The target is the DUF4326 domain-containing protein from Nocardia.

Target sequence: MPKRVQLTHDQSWNADDRTVIVAEPSRWANPFRAGAHPGATRAAVTDQFRDWLIYSDDAKAAATRAALPELRGMDLACWCAPGSPCHGDVLLALANDENEDRAAG

Starting binder, a nanobody numbered sequentially from its first residue: EVQLVESGGGLVQAGGSLRLSCAASGSTSYTLMMRWYRQAPGKQRELVASIIFDGDTYYVDSVKGRFTISRDNAENTLYLQMNSLKPEDTAVYYCWDQQVLDRGRGYWGQGTQVTVSS

Backbone model:
Amino acid sequence: MPKRVQLTHDQSWNADDRTVIVAEPSRWANPFRAGAHPGATRAAVTDQFRDWLIYSDDAKAAATRAALPELRGMDLACWCAPGSPCHGDVLLALANDENEDRAAG
Amino acid sequence: EVQLVESGGGLVQAGGSLRLSCAASGSTSYTLMMRWYRQAPGKQRELVASIIFDGDTYYVDSVKGRFTISRDNAENTLYLQMNSLKPEDTAVYYCWDQQVLDRGRGYWGQGTQVTVSS
């Protein structure tokens, strides 16, 4: 079962074929930064990321959306605490969605 | 690929200070985090401190309050300010850089010697 995993300061992930780093500065990073202003909670920027990735005509959003199959079946590594809202959860859900035929790819 | 060059090591008396530098070049825009490690003779290499993109830092307990890790975003240079040095801080200090590319590969510098006399 692909899952979100937490990066930590005191251990590094040794890369393998099953884990992708989705934190800054990877191409998978959330362009909406928590703490950028008082309303930019982790939940809010995660929701912004979801809406941007699914609906935006922005070229970067479209490229990221088209690349989502690369993440299918992969664990996704980011800094967010377990249970905290995270763009990694959005990527995990969208990359592994069994109804991807509606996404057109 | 990232190249790392440490400098700033030397001989210092106990209680003194040193500032280590690590100049990074190459694919520095893909750096996930940077760390300082150290290795004393006959010992395993150990983590000292780390810093990530947003400036968040971590220190092992033995250096907390005495060492400060920092990074110059514009110059791709990592620093370690070491204050209140003790003989047990004597080691070769290594810079380390983890990339988001190359399956999260980490890259090592060559090391710089720090010797703290009692």

Every structure and every binding outcome described here was computed, and none was measured in an experiment.

**Variant 1: L32F and T57P**

The swaps L32F, in CDR1, and T57P, in CDR2, were made together, and computed binding went down by a large margin. In the baseline, L32 sat against the target's L7, I21 and W79, while T57 only grazed the target's H9. The variant's interface was not modelled with confidence, so its new contacts cannot be read. A larger aromatic ring may have fitted poorly in L32's greasy site, and proline may have stiffened CDR2, but the pair cannot be separated. The baseline stayed as it was.

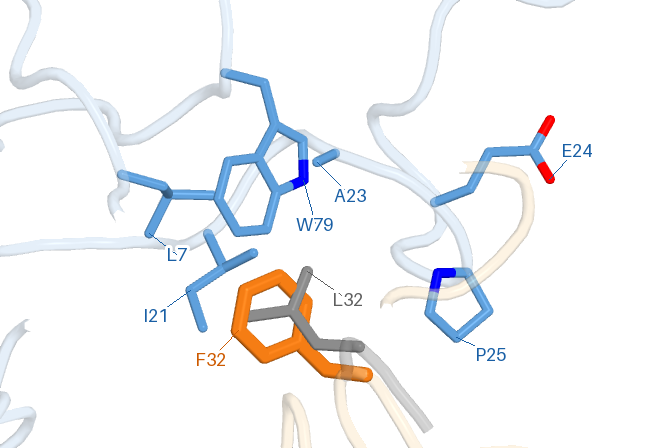
Close-up of L32F, with the old side chain in gray, the new one in orange and the target's L7, I21, A23, E24, P25 and W79 in blue. Here and below, any dashes link polar atoms that lie close in one sampled model; the discussion ignores those that don't recur across predictions.

**Variant 2: V100Q**

The CDR3 swap V100Q was predicted to be strongly deleterious. V100 had rested on the target's I21, P25 and S26, a mostly nonpolar patch. No reliable interface was predicted for the glutamine version, so where the new side chain went is unknown. The likely reason for the fall is polarity: glutamine's amide would lose water on burial against I21 and P25, with no clear partner there to repay it. The baseline was kept.

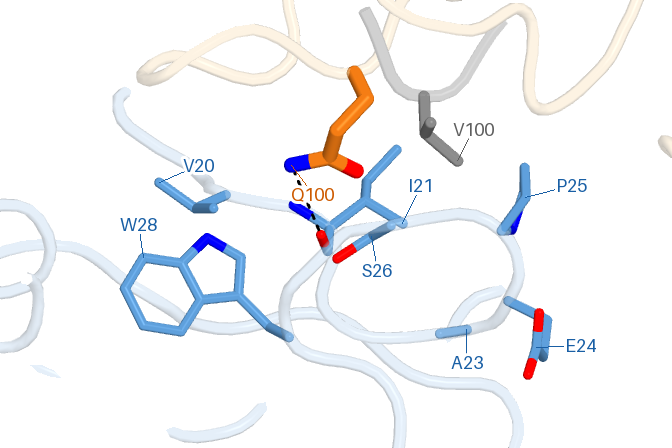
Close-up of V100Q, with the target's V20, I21, A23, E24, P25, S26 and W28 drawn.

**Variant 3: S29L**

The CDR1 swap S29L was predicted to be neutral. S29 lay at the edge of the interface, just reaching the target's P25, and L29 did no more than that. The binder's R103, in CDR3, newly came up against the target's D17, but this brought no visible gain in the prediction. A side chain with so little contact probably had little to win or lose. With nothing gained, the swap was not carried forward.

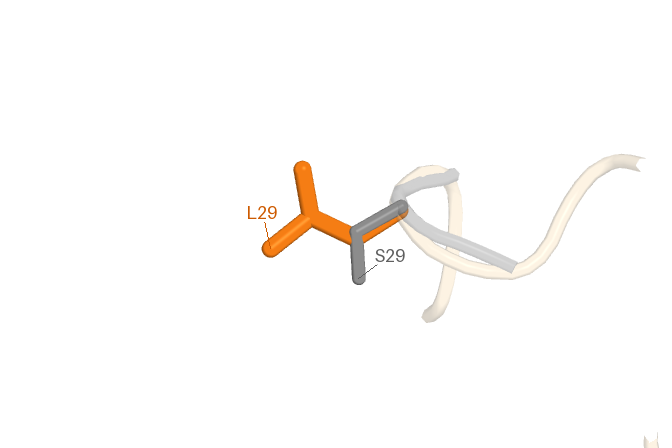
Close-up of S29L, where no target residue lies close enough to be drawn.

**Variant 4: Q99W and R103I**

Two CDR3 swaps, Q99W and R103I, were tried together, and predicted affinity fell. Before the change, Q99 made only slight contact with the target's I21, and R103 lay against its A15. The new interface was not predicted confidently, which leaves both replacement side chains unplaced. One possible factor is that isoleucine removed arginine's positive charge near the target's acidic D16 and D17, though the bulky tryptophan could equally have been at fault. The baseline did not change.

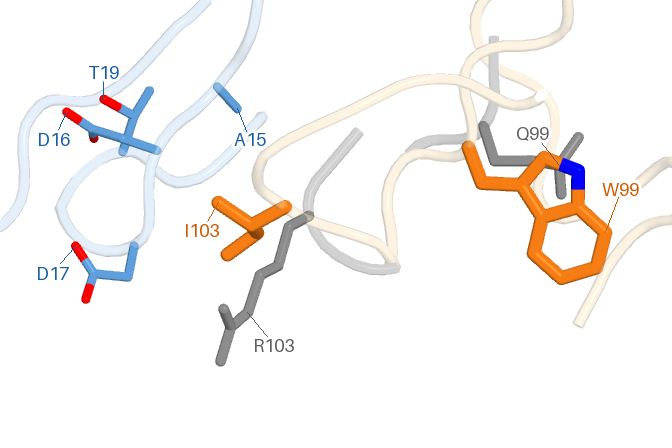
Close-up of Q99W and R103I, with the target's A15, D16, D17 and T19 drawn.

**Variant 5: F53H**

The CDR2 swap F53H was predicted to be beneficial. F53 had lain against the target's E24; H53 kept that neighbor and also reached P25. Histidine is still a flat ring, but it is polar and can carry a positive charge, which probably suits the acidic E24 better than phenylalanine's purely nonpolar face. As the only change made, it can take the credit for the computed gain. F53H was carried forward into a new baseline.

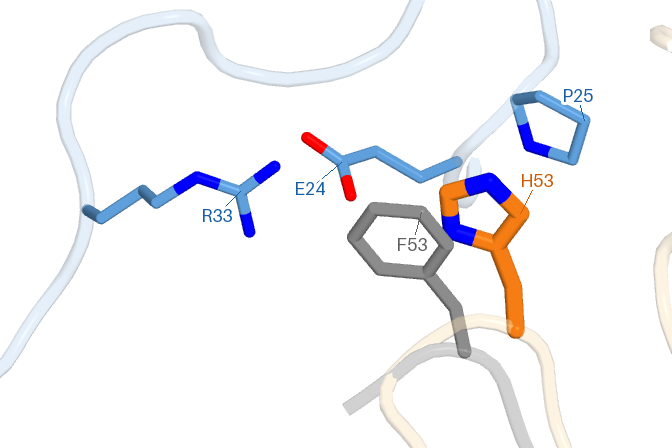
Close-up of F53H, with the target's E24, P25 and R33 drawn.

**Variant 6: V100A**

With the CDR3 swap V100A, computed binding went down, though less severely than with V100Q. A100 still touched the target's P25 and S26 but no longer reached I21. Nearby, the side chain of Q98 formed a hydrogen bond to the backbone of the target's W13, which did not make up the difference. Alanine is nonpolar like valine but smaller, so the loss probably reflects reduced burial against I21. V100 was retained.

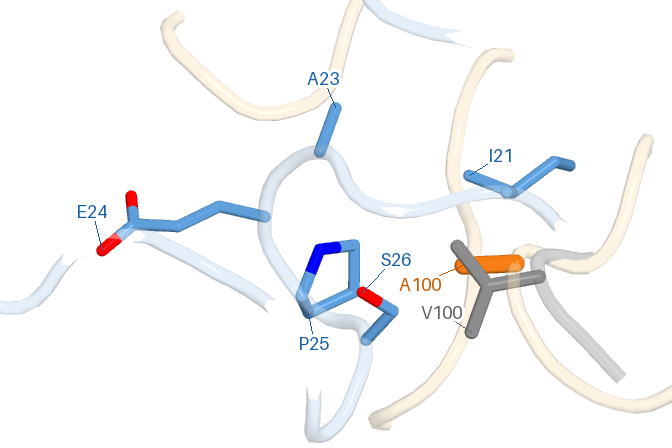
Close-up of V100A, with the target's I21, A23, E24, P25 and S26 drawn.

**Variant 7: Y30N and Y58H**

Y30N, in CDR1, and Y58H, in CDR2, were introduced together, and the pair was predicted to be helpful. The contacts hardly moved: residue 30 skimmed the target's P25 both before and after, and residue 58 stayed against H9 and D10. Histidine retains an aromatic ring and may carry positive charge beside D10, but that is only a possible contribution. Nothing here shows which swap produced the gain. Both were carried forward, so the baseline now held N30, H53 and H58.

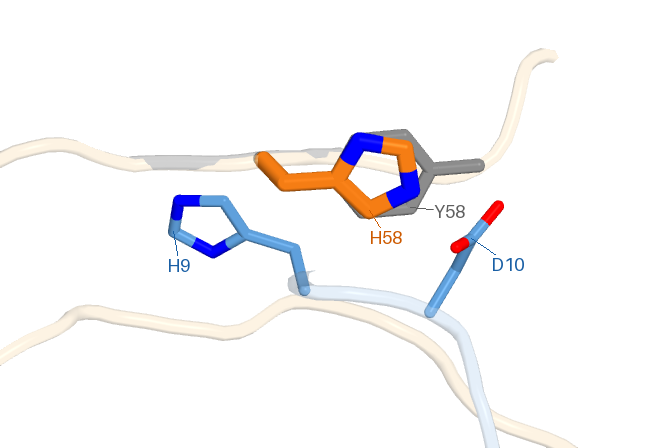
Close-up of Y58H, with the target's H9 and D10 drawn.

**Variant 8: Q98L and V100T**

The CDR3 swaps Q98L and V100T together were predicted to be deleterious. L98 stayed against the target's W13 and added I21, while T100 kept all of V100's neighbors: I21, P25 and S26. The binder's W96 also moved onto W13. Against these gains, D56 lost its hydrogen bond to the target's H9, and the backbone of R103 lost its hydrogen bond to W13. Those lost polar links may explain the fall, but the two swaps cannot be told apart. Neither was kept.

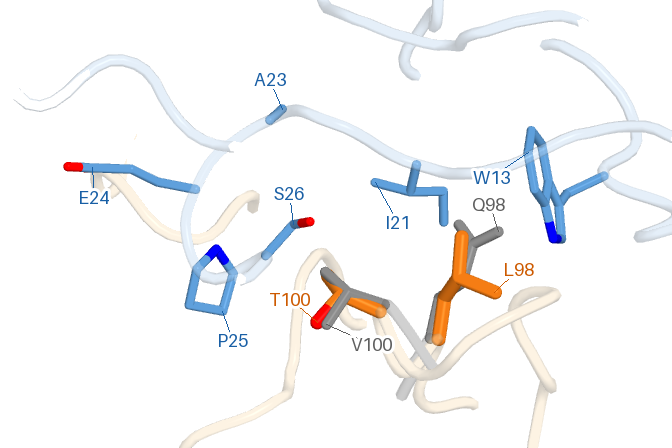
Close-up of Q98L and V100T, with the target's W13, I21, A23, E24, P25 and S26 drawn.

**Variant 9: L32V and Q98L**

L32V, in CDR1, was paired with Q98L, in CDR3, and computed binding stayed about level. V32 kept the target's I21 and W79 but gave up L7, whereas L98 held W13 and gained I21. W96 again settled on W13. D56 lost its hydrogen bond to H9, and R103 lost both its backbone hydrogen bond to W13 and its salt bridge with D17, though its side chain now bonded to D17's backbone. Gains in nonpolar contact may have offset the polar losses. The baseline was left alone.

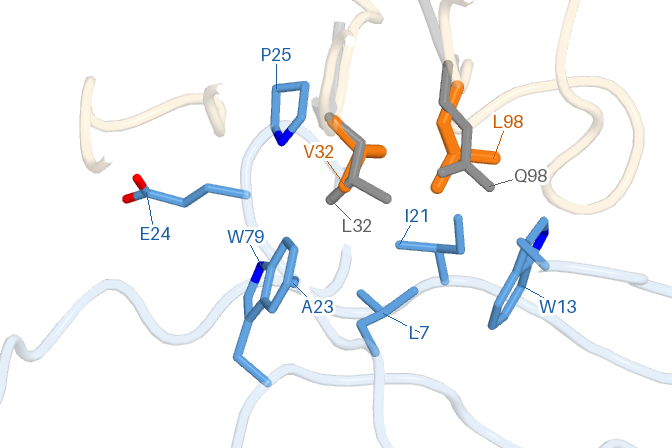
Close-up of L32V and Q98L, with the target's L7, W13, I21, A23, E24, P25 and W79 drawn.

**Variant 10: Q98L**

Tested by itself, the CDR3 swap Q98L was predicted to be harmful. L98 covered the target's W13, just as Q98 had, but this time without reaching I21. Elsewhere, R103 lost its salt bridge with the target's D17. Exchanging a polar side chain for a nonpolar one thus brought no new contact of its own, and the missing charge pair may account for part of the loss. Q98 remained in the baseline.

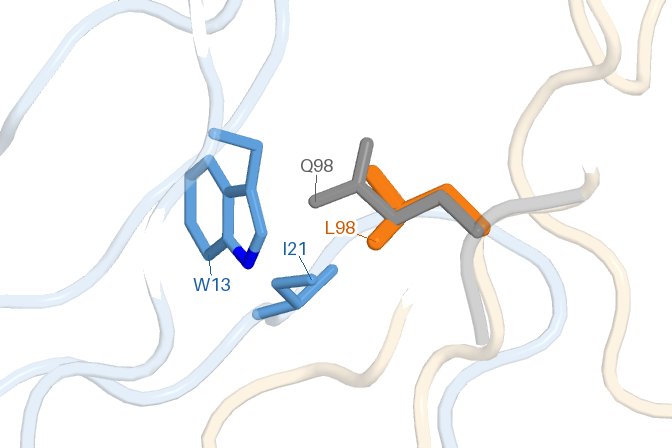
Close-up of Q98L, with the target's W13 and I21 drawn.

**Variant 11: L32V**

The CDR1 swap L32V, also tested alone, lowered predicted affinity. V32 touched the target's I21 but gave up both L7 and W79, and the backbone hydrogen bond from R103 to W13 disappeared as well. Valine is nonpolar but shorter than leucine, so it probably filled this site less completely. Why L32V and Q98L were each harmful alone yet neutral together is not settled by the contacts. L32 was kept.

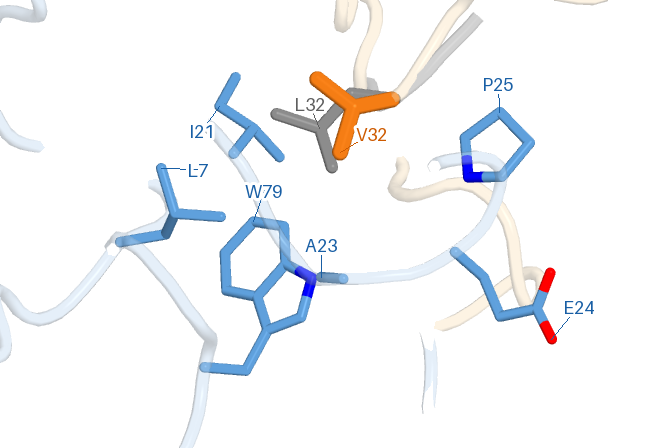
Close-up of L32V, with the target's L7, I21, A23, E24, P25 and W79 drawn.

**Variant 12: H58Y and R103G**

H58Y, in CDR2, restored the starting tyrosine and was combined with R103G in CDR3; the pair was predicted to be beneficial. Y58 lay against the target's H9 and D10, as H58 had. G103 gave up R103's packing on A15 and D17 and its salt bridge with D17, but kept the backbone hydrogen bond to W13. D56's hydrogen bond to H9 was also lost. On contacts alone a gain would not be expected, and its source remains unexplained. Both swaps entered the new baseline, alongside N30 and H53.

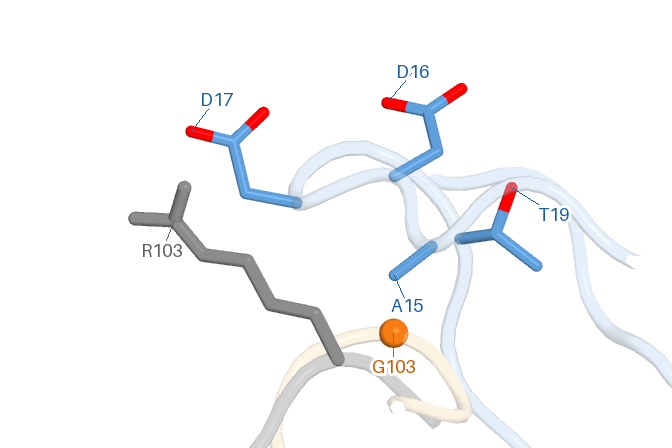
Close-up of R103G, with the target's A15, D16, D17 and T19 drawn.

**Variant 13: I52L and R105L**

The swaps I52L, in CDR2, and R105L, in CDR3, sharply reduced computed binding when made together. L52 still sat against the target's H9 and W79, and L105 brushed A15 much as R105 had. The one recorded loss was the hydrogen bond from the binder's S50 to H9. That seems too small to explain so large a fall, and the separate effects of the two swaps are unknown. The baseline was unchanged.

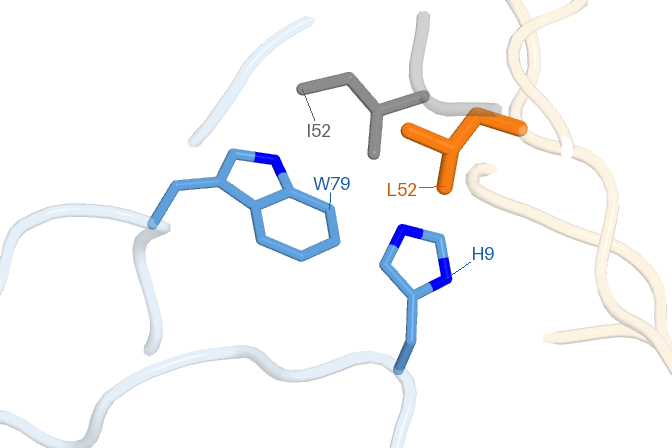
Close-up of I52L, with the target's H9 and W79 drawn.

**Variant 14: G103D**

The CDR3 swap G103D was predicted to be strongly deleterious. G103 had offered a backbone hydrogen bond to the target's W13; D103 lost it and made only slight contact with A15. The side chain of R35 also lost its hydrogen bond to the backbone of T8. Aspartate brought a negative charge close to the target's own D16 and D17, so repulsion is a plausible cause. Glycine stayed at 103.

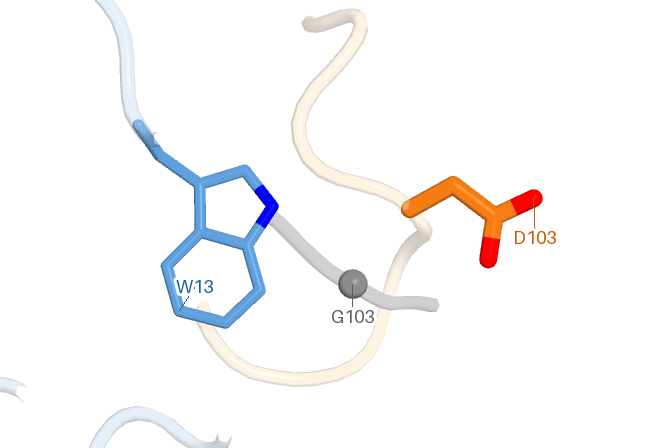
Close-up of G103D, with the old binder laid onto the new pose and the target's W13 drawn.

**Variant 15: R35L and Y58A**

R35L, in CDR1, and Y58A, in CDR2, were made together, and predicted affinity fell steeply. R35's side chain had hydrogen-bonded to the backbone of the target's T8, H9 and Q11; L35 could only pack on Q11. A58 held on to H9 but lost D10. Y37 and W96 picked up contacts with Q11, while G103 lost its backbone bond to W13. Leucine cannot form the hydrogen bonds arginine made, which probably mattered, though Y58A may share the blame. Neither swap was adopted.

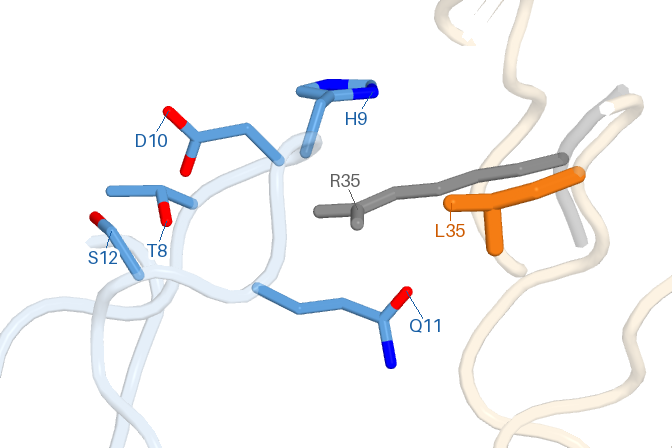
Close-up of R35L, with the target's T8, H9, D10, Q11 and S12 drawn.

**Variant 16: L32I and G103Q**

With L32I, in CDR1, and G103Q, in CDR3, combined, computed binding dropped by a large margin. I32 kept the target's I21 and W79 but not L7. Q103 gained a good deal of contact, packing on A15, D16 and D17 and hydrogen-bonding to D17's backbone, yet the backbone bond to W13 was gone. The added contacts evidently did not pay in the prediction, and the contacts do not show which swap did the damage. The baseline held.

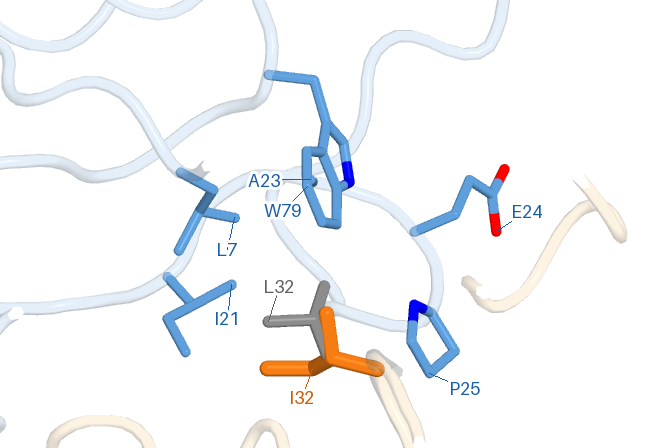
Close-up of L32I, with the target's L7, I21, A23, E24, P25 and W79 drawn.

**Variant 17: R105G**

The CDR3 swap R105G was predicted to be severely harmful. R105 had only grazed the target's A15, and G105 only grazed N14, so direct contact says little. The wider changes were mixed: S50 packed on H9, but R35 lost its hydrogen bond to T8's backbone and G103 its backbone bond to W13. Glycine removes arginine's charge and adds flexibility, which may have disturbed the loop. R105 was retained.

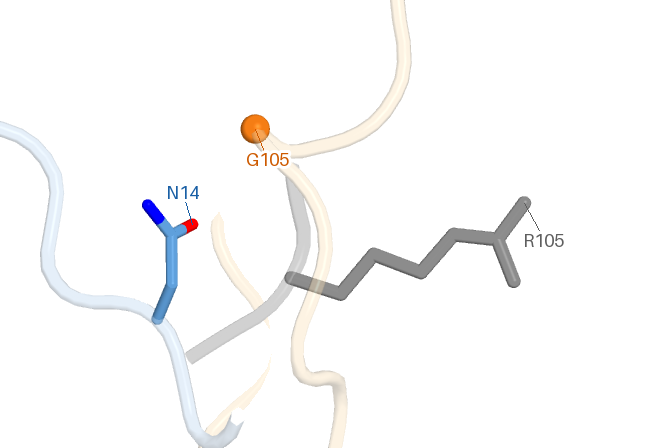
Close-up of R105G, with the old binder laid onto the new pose and the target's N14 drawn.

**Variant 18: T31M and H53Y**

T31M, in CDR1, and H53Y, in CDR2, together were predicted to be strongly deleterious. M31 skimmed the target's P25 as T31 had, and Y53 lay against E24 and P25 just like H53. The contacts therefore do not explain the drop. Tyrosine keeps a ring but cannot supply histidine's positive charge near E24, which may have contributed; the share due to T31M is unknown. Both original residues stayed.

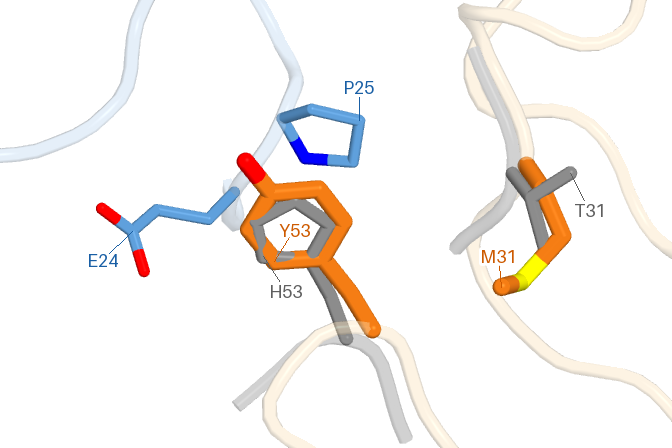
Close-up of T31M and H53Y, with the target's E24 and P25 drawn.

**Variant 19: Y58M**

The CDR2 swap Y58M brought predicted affinity down. M58 still packed on the target's H9 and D10, and D56 regained a hydrogen bond to H9, but R35 lost its bond to the backbone of T8. Methionine is nonpolar and has no aromatic ring, so it was probably a poorer partner for this polar pair than tyrosine. Y58 was kept.

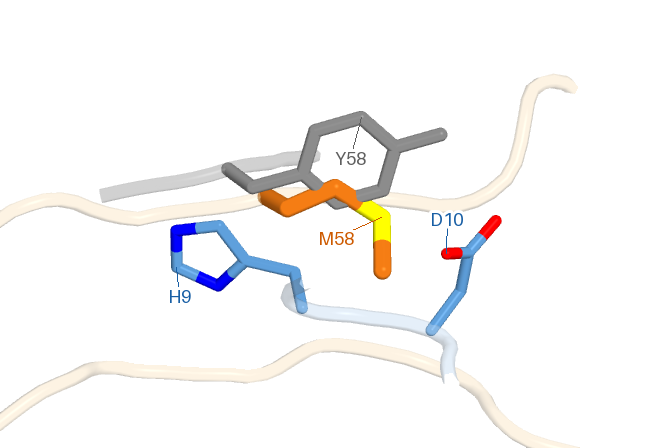
Close-up of Y58M, with the target's H9 and D10 drawn.

**The final design**

The best design overall was the baseline set by variant 12. It differs from the starting nanobody by Y30N, F53H and R103G, and its computed binding is far better than the start's.

Final binder sequence: EVQLVESGGGLVQAGGSLRLSCAASGSTSNTLMMRWYRQAPGKQRELVASIIHDGDTYYVDSVKGRFTISRDNAENTLYLQMNSLKPEDTAVYYCWDQQVLDGGRGYWGQGTQVTVSS

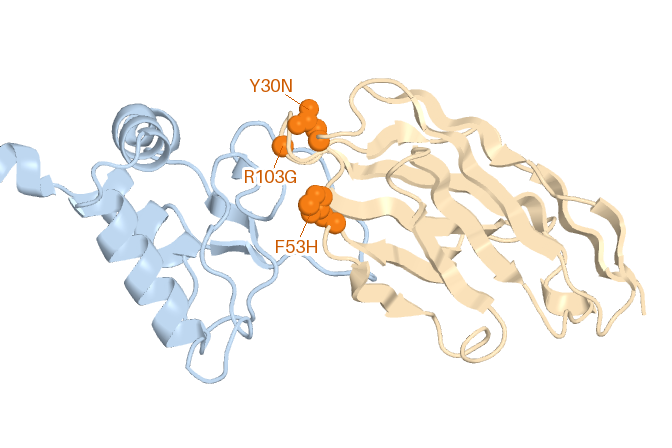
The whole final complex, with the target in pale blue, the binder in pale orange and the side chains that differ from the start as orange spheres.

**What this target wants from a binder**

The predictions favor a nonpolar core made by L32 and V100, set against the target's L7, I21, P25 and W79. At 32, leucine was preferred: valine alone was worse, and phenylalanine and isoleucine failed only in company with other swaps. At 100, valine's size and nonpolar character both appear useful, since alanine was worse and glutamine much worse.

Around that core, polar groups seem to matter. An arginine at 35 can hydrogen-bond to the target's backbone at T8, H9 and Q11, and its one replacement, made alongside Y58A, was poorly predicted. Histidine at 53 suits E24 and P25 better than phenylalanine. At 58, an aromatic ring over H9 and D10 is favored; tyrosine and histidine both appeared in improved designs, but their ranking is unresolved. Glutamine at 98 is a better choice than leucine in the final setting's closest test, though that penalty vanished when L32V was also present.

At 103, glycine is the residue to keep, while aspartate should be avoided near D16 and D17. R105 also deserves to stay, despite its slight contact. Position 29 looks tolerant, and the separate effect of Y30N is unknown. More contact did not reliably mean stronger predicted binding, so new swaps are best tested singly.